Q: The target is a cytosolic protein from Bacillales, with this sequence: MERMSFLDVKDLLRTFGIFIYTGDAIADCELMEDELKELHQAGLIPDQDLYRFALLTIRKRISDIKQNRRFTR

The starting antibody Fv is: VH: QVQLVQSGAEVKKPGSSVKVSCKASGYTLRDYAIHWVRQAPGQGLEWMGIIIPILDVAYYNQRFKGRVTITADESTSTAYMELSSLRSEDTAVYYCARIGNGGYSLDYWGQGTLVTVSS VL: DIVMTQTPLSLSVTPGQPASISCRSSQSLVTRRGEENLHWYLQKPGQSPQLLIYKVSNRFSGVPDRFSGSGSGTDFTLKISRVEAEDVGVYYCMQLGLDGLTFGQGTKLEIK

The predicted pose of the binder on its target:
């Protein structure tokens, strides 16, 4: 729980029937952030530490994708 | 086909506890969150809480704080709801319901378990 | 807390005639994605609730097309274009909000 992988966050969203597949990895992550915020606001994931760790995991993924794109040009 | 089958009716005395089971089939239990909802005789539906099996974490309606425990056992594909310190107003039909694809709805429901609390 | 208010609380309909049920929320249900998590359930006599409509207007699998949902914000409507005897029961709207799940008080539909 305290260290969530990106796949763990995807699996968490899947347990709420949330499947995100746009074809763009950064867009997918941004939609995942939005859905996670909605679940937290709805009181379905009220745990603030879990919410924060999941959100940071998504944001780290975005940062990693952007950094990788810079190195592969 | 998705199916949620609950344990049978129970008669309990005030102050005791009840544990209702909800066995899932036709899908993998850990892949979907399970809600518990109750309905007192002649009344509407009241949400009790949710279990997120992949994290083994449950969250509860504050009205039941301290009296409800919701768990899941992936090895038997069964979710459980335990309500302690029973009172006569806890007499109700208790339902488990699975979260639905594509949203925040409850797509499949168990058949219900009547719990009667009487002295 | 979000309060869900249904009207009418009961209605009696001649078979083949339309029916309409209103659900109002005390707060807007619009999410930051522009969608509303407002759902409709039917509880037939002696049965558990069954999902009819999810996210305002989407029919669940196996639900006849005579059922339709509409609305936005705080005002939502379930319509049955031609009521049949099998439609008897109590209809509930449900939302997901800040305090978990909240149901309307129910609308009992009877055949005249």
């Amino acid at each position: 729980m305290e260290r969530m992988s990106f796949l763990d966050v995807k699996d968490l969203l899947r347990t709420f029937g949330i499947f995100i597949y746009t074809g763009d990895a950064i867009a997918d992550c941004e939609l995942m952030e939005d859905e996670l915020k909605e679940l937290h606001q709805a009181g379905l994931i009220p745990d603030q530490d879990l919410y924060r760790f999941a959100l940071l995991t998504i944001r780290k993924r975005i940062s990693d994708i952007k950094q990788n794109r810079r190195f592969t040009r | 086909q998705v199916q949620l089958v609950q344990s049978g009716a129970e008669v309990k005395k005030p102050g005791s506890s009840v544990k209702v089971s909800c066995k899932a089939s036709g899908y993998t239990l850990r892949d979907y969150a399970i809600h518990w909802v109750r309905q007192a005789p002649g009344q509407g539906l009241e949400w009790m809480g949710i279990i997120i099996p992949i994290l083994d974490v449950a969250y509860y309606n504050q009205r039941f704080k301290g009296r409800v425990t919701i768990t899941a056992d992936e090895s038997t594909s069964t979710a459980y709801m335990e309500l302690s310190s029973l009172r006569s107003e806890d007499t109700a039909v208790y339902y488990c319901a699975r979260i639905g694809n594509g949203g925040y709805s409850l797509d499949y429901w168990g058949q219900g378990t009547l719990v009667t609390v009487s002295s | 807390d979000i309060v869900m208010t249904q009207t009418p609380l009961s209605l009696s309909v001649t078979p083949g005639q339309p029916a309409s049920i209103s659900c109002r929320s005390s707060q807007s249900l619009v999410t930051r994605r522009g969608e509303e998590n407002l759902h409709w359930y039917l509880q037939k006599p002696g049965q558990s609730p069954q999902l009819l409509i999810y996210k305002v207007s989407n029919r669940f699998s196996g639900v006849p097309d005579r059922f339709s949902g509409s609305g936005s914000g705080t005002d939502f409507t379930l319509k049955i274009s031609r009521v049949e005897a099998e439609d008897v029961g109590v209809y509930y709207c449900m939302q997901l909000g800040l305090d978990g799940l909240t149901f309307g008080q129910g609308t009992k539909l009877e055949i005249k």

A: All structures and binding effects discussed here are computed predictions, not experimental measurements.

Q: Numbering each chain sequentially, what do light-chain R32Y and L98Y do?

A: In CDR-L1, R32 rests against target K37 and E38, forming a salt bridge and backbone hydrogen bond with E38. L98 in CDR-L3 grazes target Q41 and A42. Predicted binding is essentially unchanged, so the starting design stays. Both tyrosines keep those neighbors, but Y32 loses the bonds to E38. New contacts, including a hydrogen bond from light-chain T31 to target E38, may compensate.

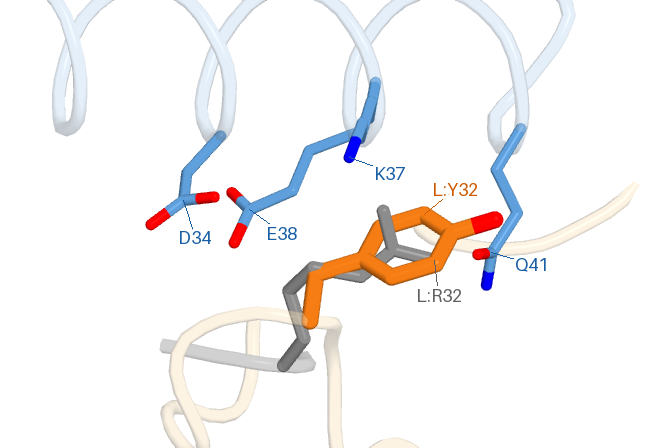
Light-chain R32Y, old side chain gray and new orange, with target D34, K37, E38 and Q41 in blue. In every panel, a dashed line is a polar contact in that particular model; the discussion ignores those that don't recur across predictions.

Q: What about heavy-chain Y104F with light-chain R32Y and R33Y?

A: Y104 in CDR-H3 contacts target I18 and L39 and hydrogen-bonds to E35, while R32 and R33 pair with target E38 and E35, respectively. This variant ranks worse. It has no reliable pose, but removing a hydroxyl and both positive charges plausibly deprives those acids of partners.

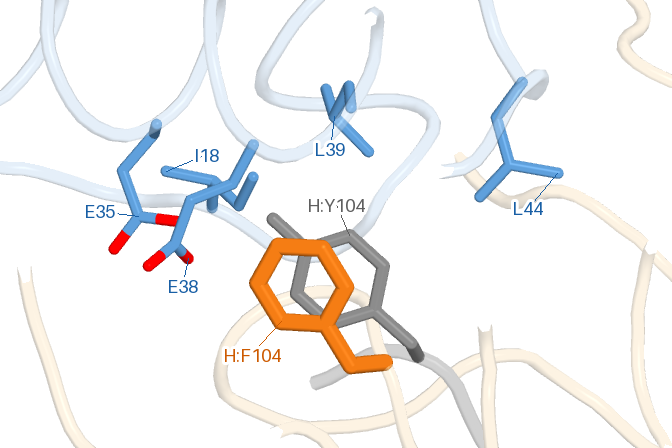
Heavy-chain Y104F with target I18, E35, E38 and L39.

Q: And heavy-chain Y104E alone?

A: Replacing the same tyrosine beside target I18, L39 and E35 gives a large predicted loss. The new contacts are uncertain, though target E35 and E38 would likely repel a glutamate.

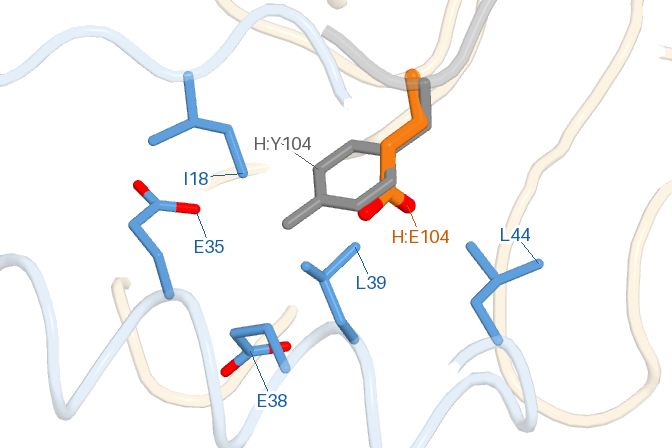
Heavy-chain Y104E with target I18, E35, E38 and L39.

Q: How does heavy-chain I54Q fare with light-chain G97Y and G100Y?

A: I54 in CDR-H2 lies against target D11 and T15. In CDR-L3, G97 skims target Q41 and A42, and G100 bonds to A42 backbone to backbone. The variant comes out far behind in the prediction, without a dependable pose. Lost hydrophobic packing or crowding by the tyrosines could be responsible.

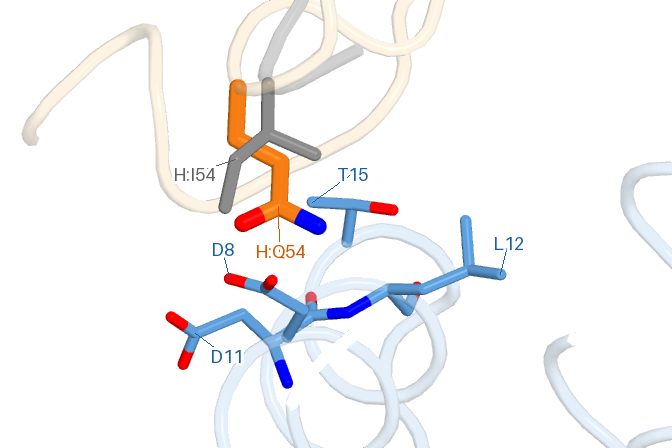
Heavy-chain I54Q with target D8, D11, L12 and T15.

Q: What about heavy-chain Y59I and Y104I plus light-chain L101V?

A: Y59 in CDR-H2 covers the target loop from L44 to D47, Y104 meets target I18, L39 and E35, and L101 in CDR-L3 brushes target L44. Predicted binding is much weaker. The geometry is unresolved, but isoleucines probably replace neither the broad loop contact nor the bond to E35.

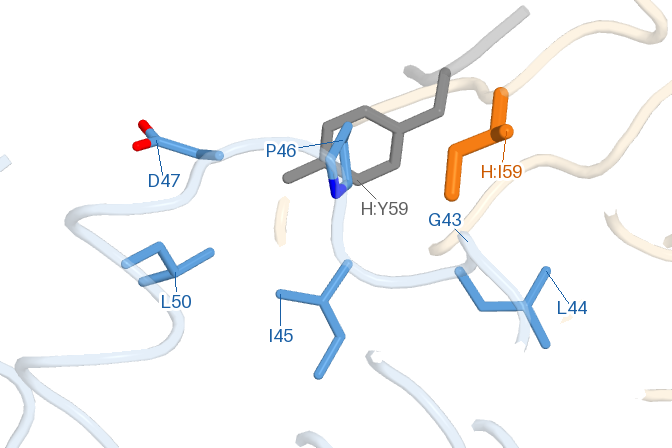
Heavy-chain Y59I with target L44, I45, P46 and D47.

Q: And heavy-chain R30L, I52T and I99L?

A: R30 in CDR-H1 only just reaches target T15, while I52 in CDR-H2 and I99 in CDR-H3 both press against target F16. The variant ranks far worse and cannot be placed reliably. A disturbed hydrophobic fit around F16 is plausible, though no single change can be blamed.

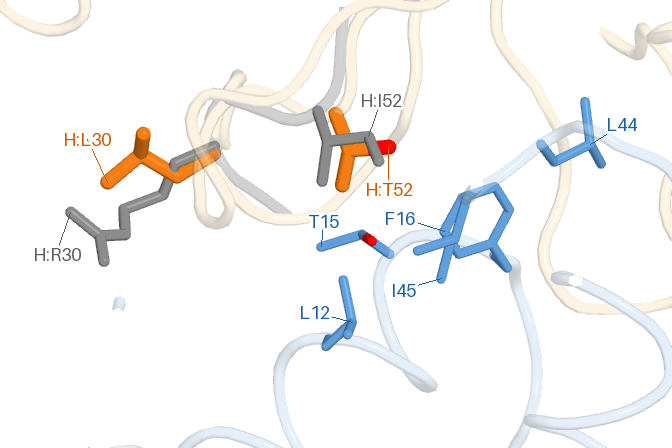
Heavy-chain I52T and R30L, overlaid on the earlier pose, with target L12, T15 and F16.

Q: What does heavy-chain A33V do?

A: A33 in CDR-H1 shares a backbone hydrogen bond with target T15. The change brings a predicted gain, and this variant becomes the running best. Valine keeps the bond and adds packing against target T15 and F16, its extra methyl groups apparently filling spare room.

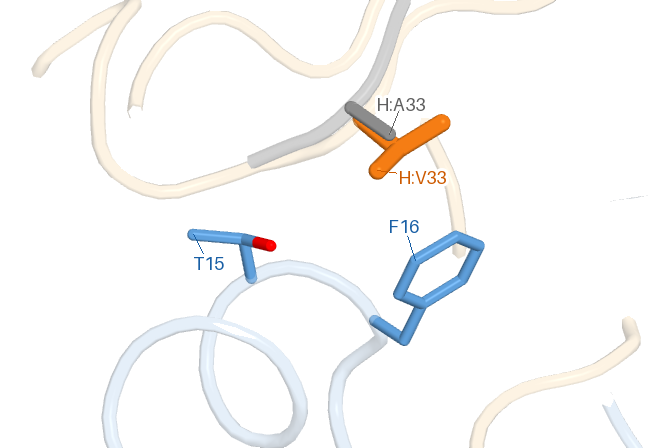
Heavy-chain A33V with target T15 and F16.

Q: How about heavy-chain G103L?

A: G103 in CDR-H3 lightly touches target F16, G17 and I18. Leucine is expected to reduce affinity sharply. No trustworthy pose emerges, but the binder loop may need glycine's small size or backbone freedom.

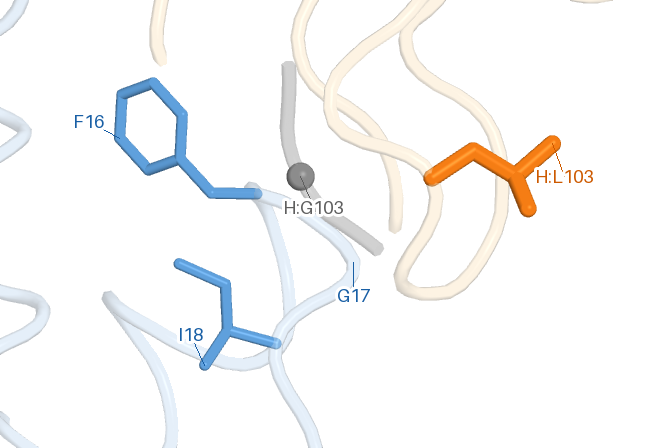
Heavy-chain G103L, overlaid on the earlier pose, with target F16, G17 and I18.

Q: What happens with heavy-chain D31I and Y59H?

A: D31 in CDR-H1 grazes target R14 and T15, and Y59 lies along target I45, P46 and D47. The predicted loss is large, and the pose uncertain. The smaller, more polar histidine may cover that loop poorly, although D31I could contribute.

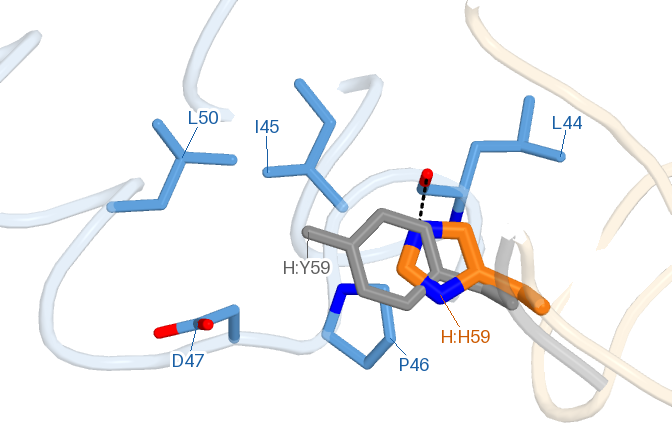
Heavy-chain Y59H with target I45, P46 and D47.

Q: And heavy-chain V33A and G103S with light-chain T31S?

A: V33 contacts target T15 and F16, G103 skims target F16 through I18, and T31 in CDR-L1 rests on target E38. This ranks far worse. With no clear pose, the likely costs are trimmed packing and a less flexible CDR-H3.

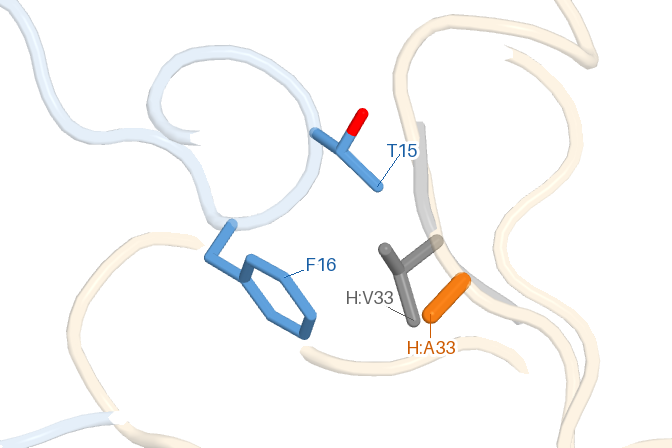
Heavy-chain V33A with target T15 and F16.

Q: What about heavy-chain V33M?

A: Valine fits against target T15 and F16 while bonding to the T15 backbone. With methionine, predicted binding is much weaker. Its placement is uncertain, but the site seems to have room for a little more than alanine and not for a long side chain.

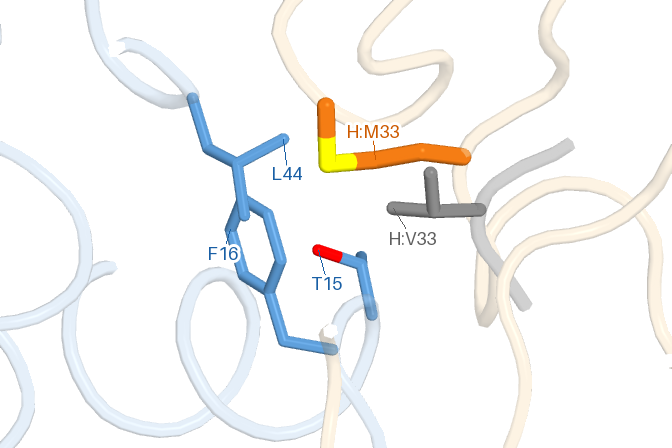
Heavy-chain V33M with target T15, F16 and L44.

Q: What does heavy-chain D31T do?

A: D31 makes only glancing contact with target R14 and T15. The variant ranks about level and is not kept. Threonine stays equally peripheral, which may explain why, although heavy-chain G103 gains a backbone bond to target G17.

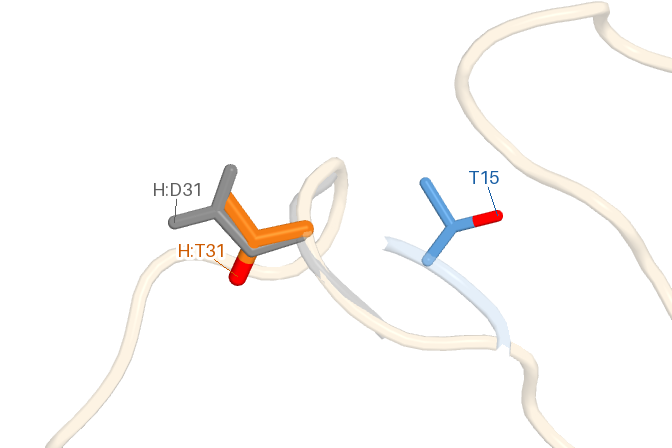
Heavy-chain D31T with target T15.

Q: And light-chain G100I?

A: G100 hydrogen-bonds to the backbone of target A42. The prediction is roughly a tie, so glycine stays. Isoleucine merely brushes A42, and heavy-chain Y104 leaves target I18. Light-chain R32 trades its bond to target Q41 for a salt bridge with D34, near the like-charged K37. These shifts may cancel.

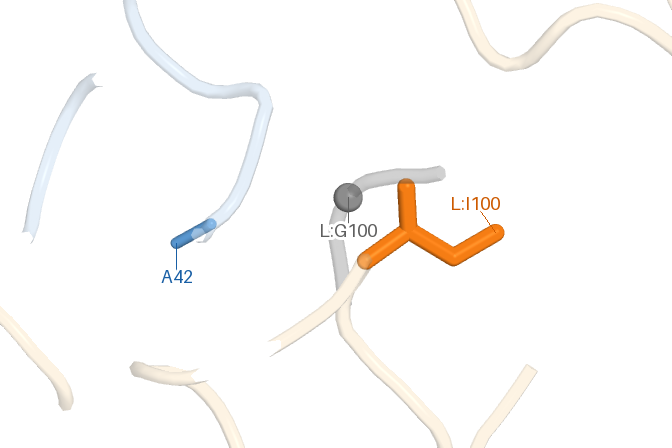
Light-chain G100I with target A42.

Q: How do heavy-chain I54L and light-chain L96M fare?

A: I54 contacts target D11 and T15, and L96 in CDR-L3 contacts target L44. The pair comes out ahead in the prediction and joins heavy-chain A33V in the running best. Both new residues keep those partners, and heavy-chain G103 gains a backbone bond to target G17. That bond also appeared with heavy-chain D31T without benefit, so a subtly better hydrophobic fit at either position may matter more.

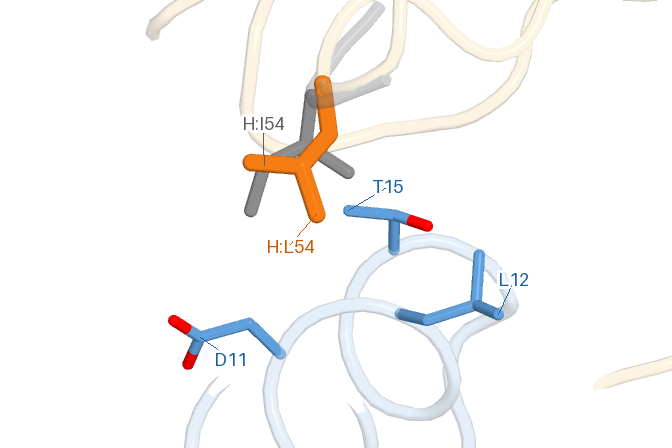
Heavy-chain I54L with target D11, L12 and T15.

Q: What about heavy-chain G103I with light-chain R33W?

A: G103 has that bond to target G17, while R33 lies against target D34 and E35, forming a salt bridge with E35. The result is a large predicted loss. The pose shifts: I103 finds no stable contact, W33 settles on target K37, E38 and Q41, and heavy-chain V33 and I50 lose target T15 and F16, respectively. New CDR-H3 contacts apparently cannot offset the added bulk and lost charge.

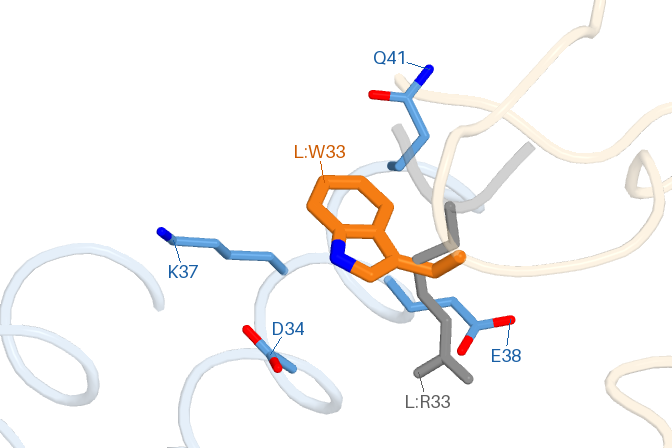
Light-chain R33W, with the old binder overlaid on the new pose, near target D34, K37, E38 and Q41.

Q: And light-chain R32D?

A: R32 holds target E38 through packing, a salt bridge and a backbone hydrogen bond, and also bonds to target Q41. Predicted binding is weaker. Aspartate forms a salt bridge with target K37 instead, probably a poor trade on this mostly acidic helix.

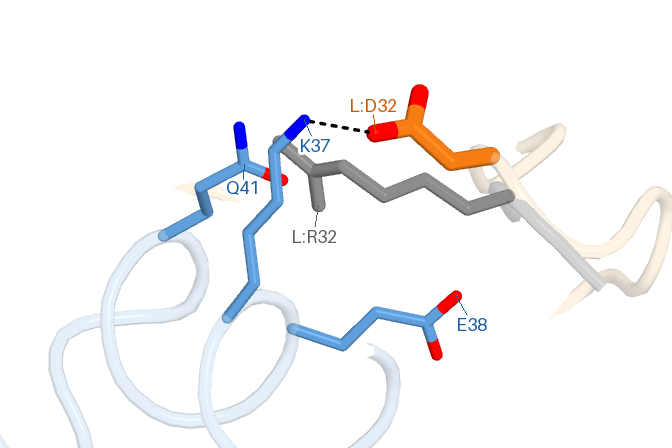
Light-chain R32D with target K37, E38 and Q41.

Q: What does heavy-chain Y104K do with light-chain G97F and L98S?

A: Y104 contacts target I18 and L39 and bonds to E35. G97 grazes target E38, Q41 and A42, and L98 leans on target Q41. The combination is expected to enhance affinity and becomes the running best. K104 forms salt bridges with target E35 and E38, F97 bonds backbone to backbone with target A42, and S98 hydrogen-bonds to target Q41.

Light-chain R33 also gains a salt bridge to target E38, while light-chain R32 loses its packing and backbone bond there, and heavy-chain G103 loses its bond to target G17. Better charge matching is a plausible reason, though none of the changes is tested alone.

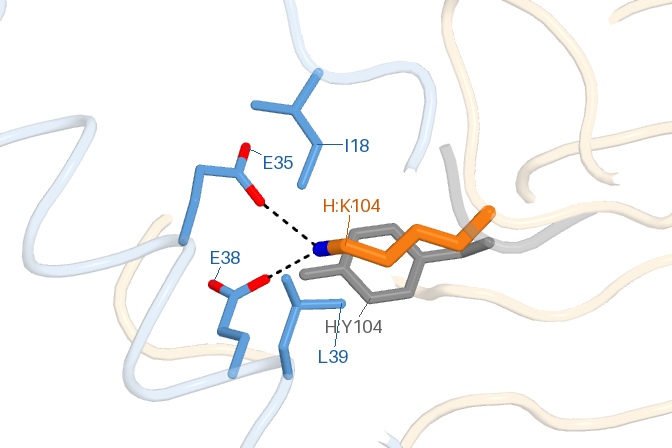
Heavy-chain Y104K with target I18, E35, E38 and L39.

Q: Which design is best overall?

A: It carries heavy-chain A33V, I54L and Y104K with light-chain L96M, G97F and L98S. It ranks far better than the start and has a confidently predicted interface: VH: QVQLVQSGAEVKKPGSSVKVSCKASGYTLRDYVIHWVRQAPGQGLEWMGIIIPLLDVAYYNQRFKGRVTITADESTSTAYMELSSLRSEDTAVYYCARIGNGGKSLDYWGQGTLVTVSS VL: DIVMTQTPLSLSVTPGQPASISCRSSQSLVTRRGEENLHWYLQKPGQSPQLLIYKVSNRFSGVPDRFSGSGSGTDFTLKISRVEAEDVGVYYCMQMFSDGLTFGQGTKLEIK

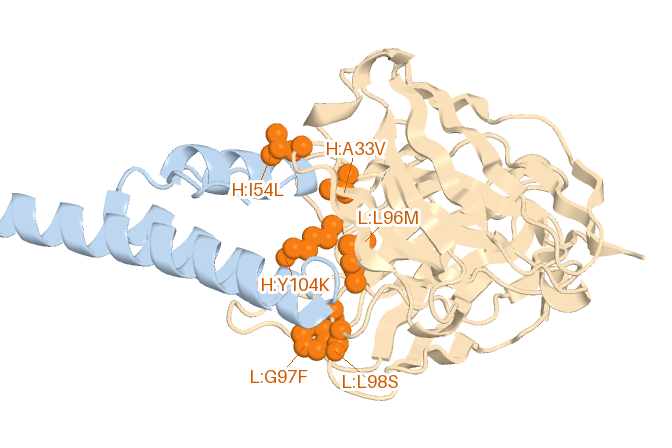
The final complex, target pale blue and binder pale orange, with side chains that differ from the start as orange spheres.

Q: What does this target want from a binder?

A: The predictions favor closely fitted hydrophobic side chains around target L12, T15 and F16, supplied by heavy-chain V33, I50, I52, L54, L55 and I99. Along the target loop from L44 to D47, they favor the aromatic heavy-chain Y59 and nonpolar light-chain M96, with CDR-L3 hydrogen bonds to nearby target Q41 and A42. For target D34, E35 and E38, they favor positive partners: heavy-chain K104 and light-chain R32 and R33.

They disfavor negative charge at heavy-chain 104 or light-chain 32, a long side chain at heavy-chain 33, and bulk in place of heavy-chain G103.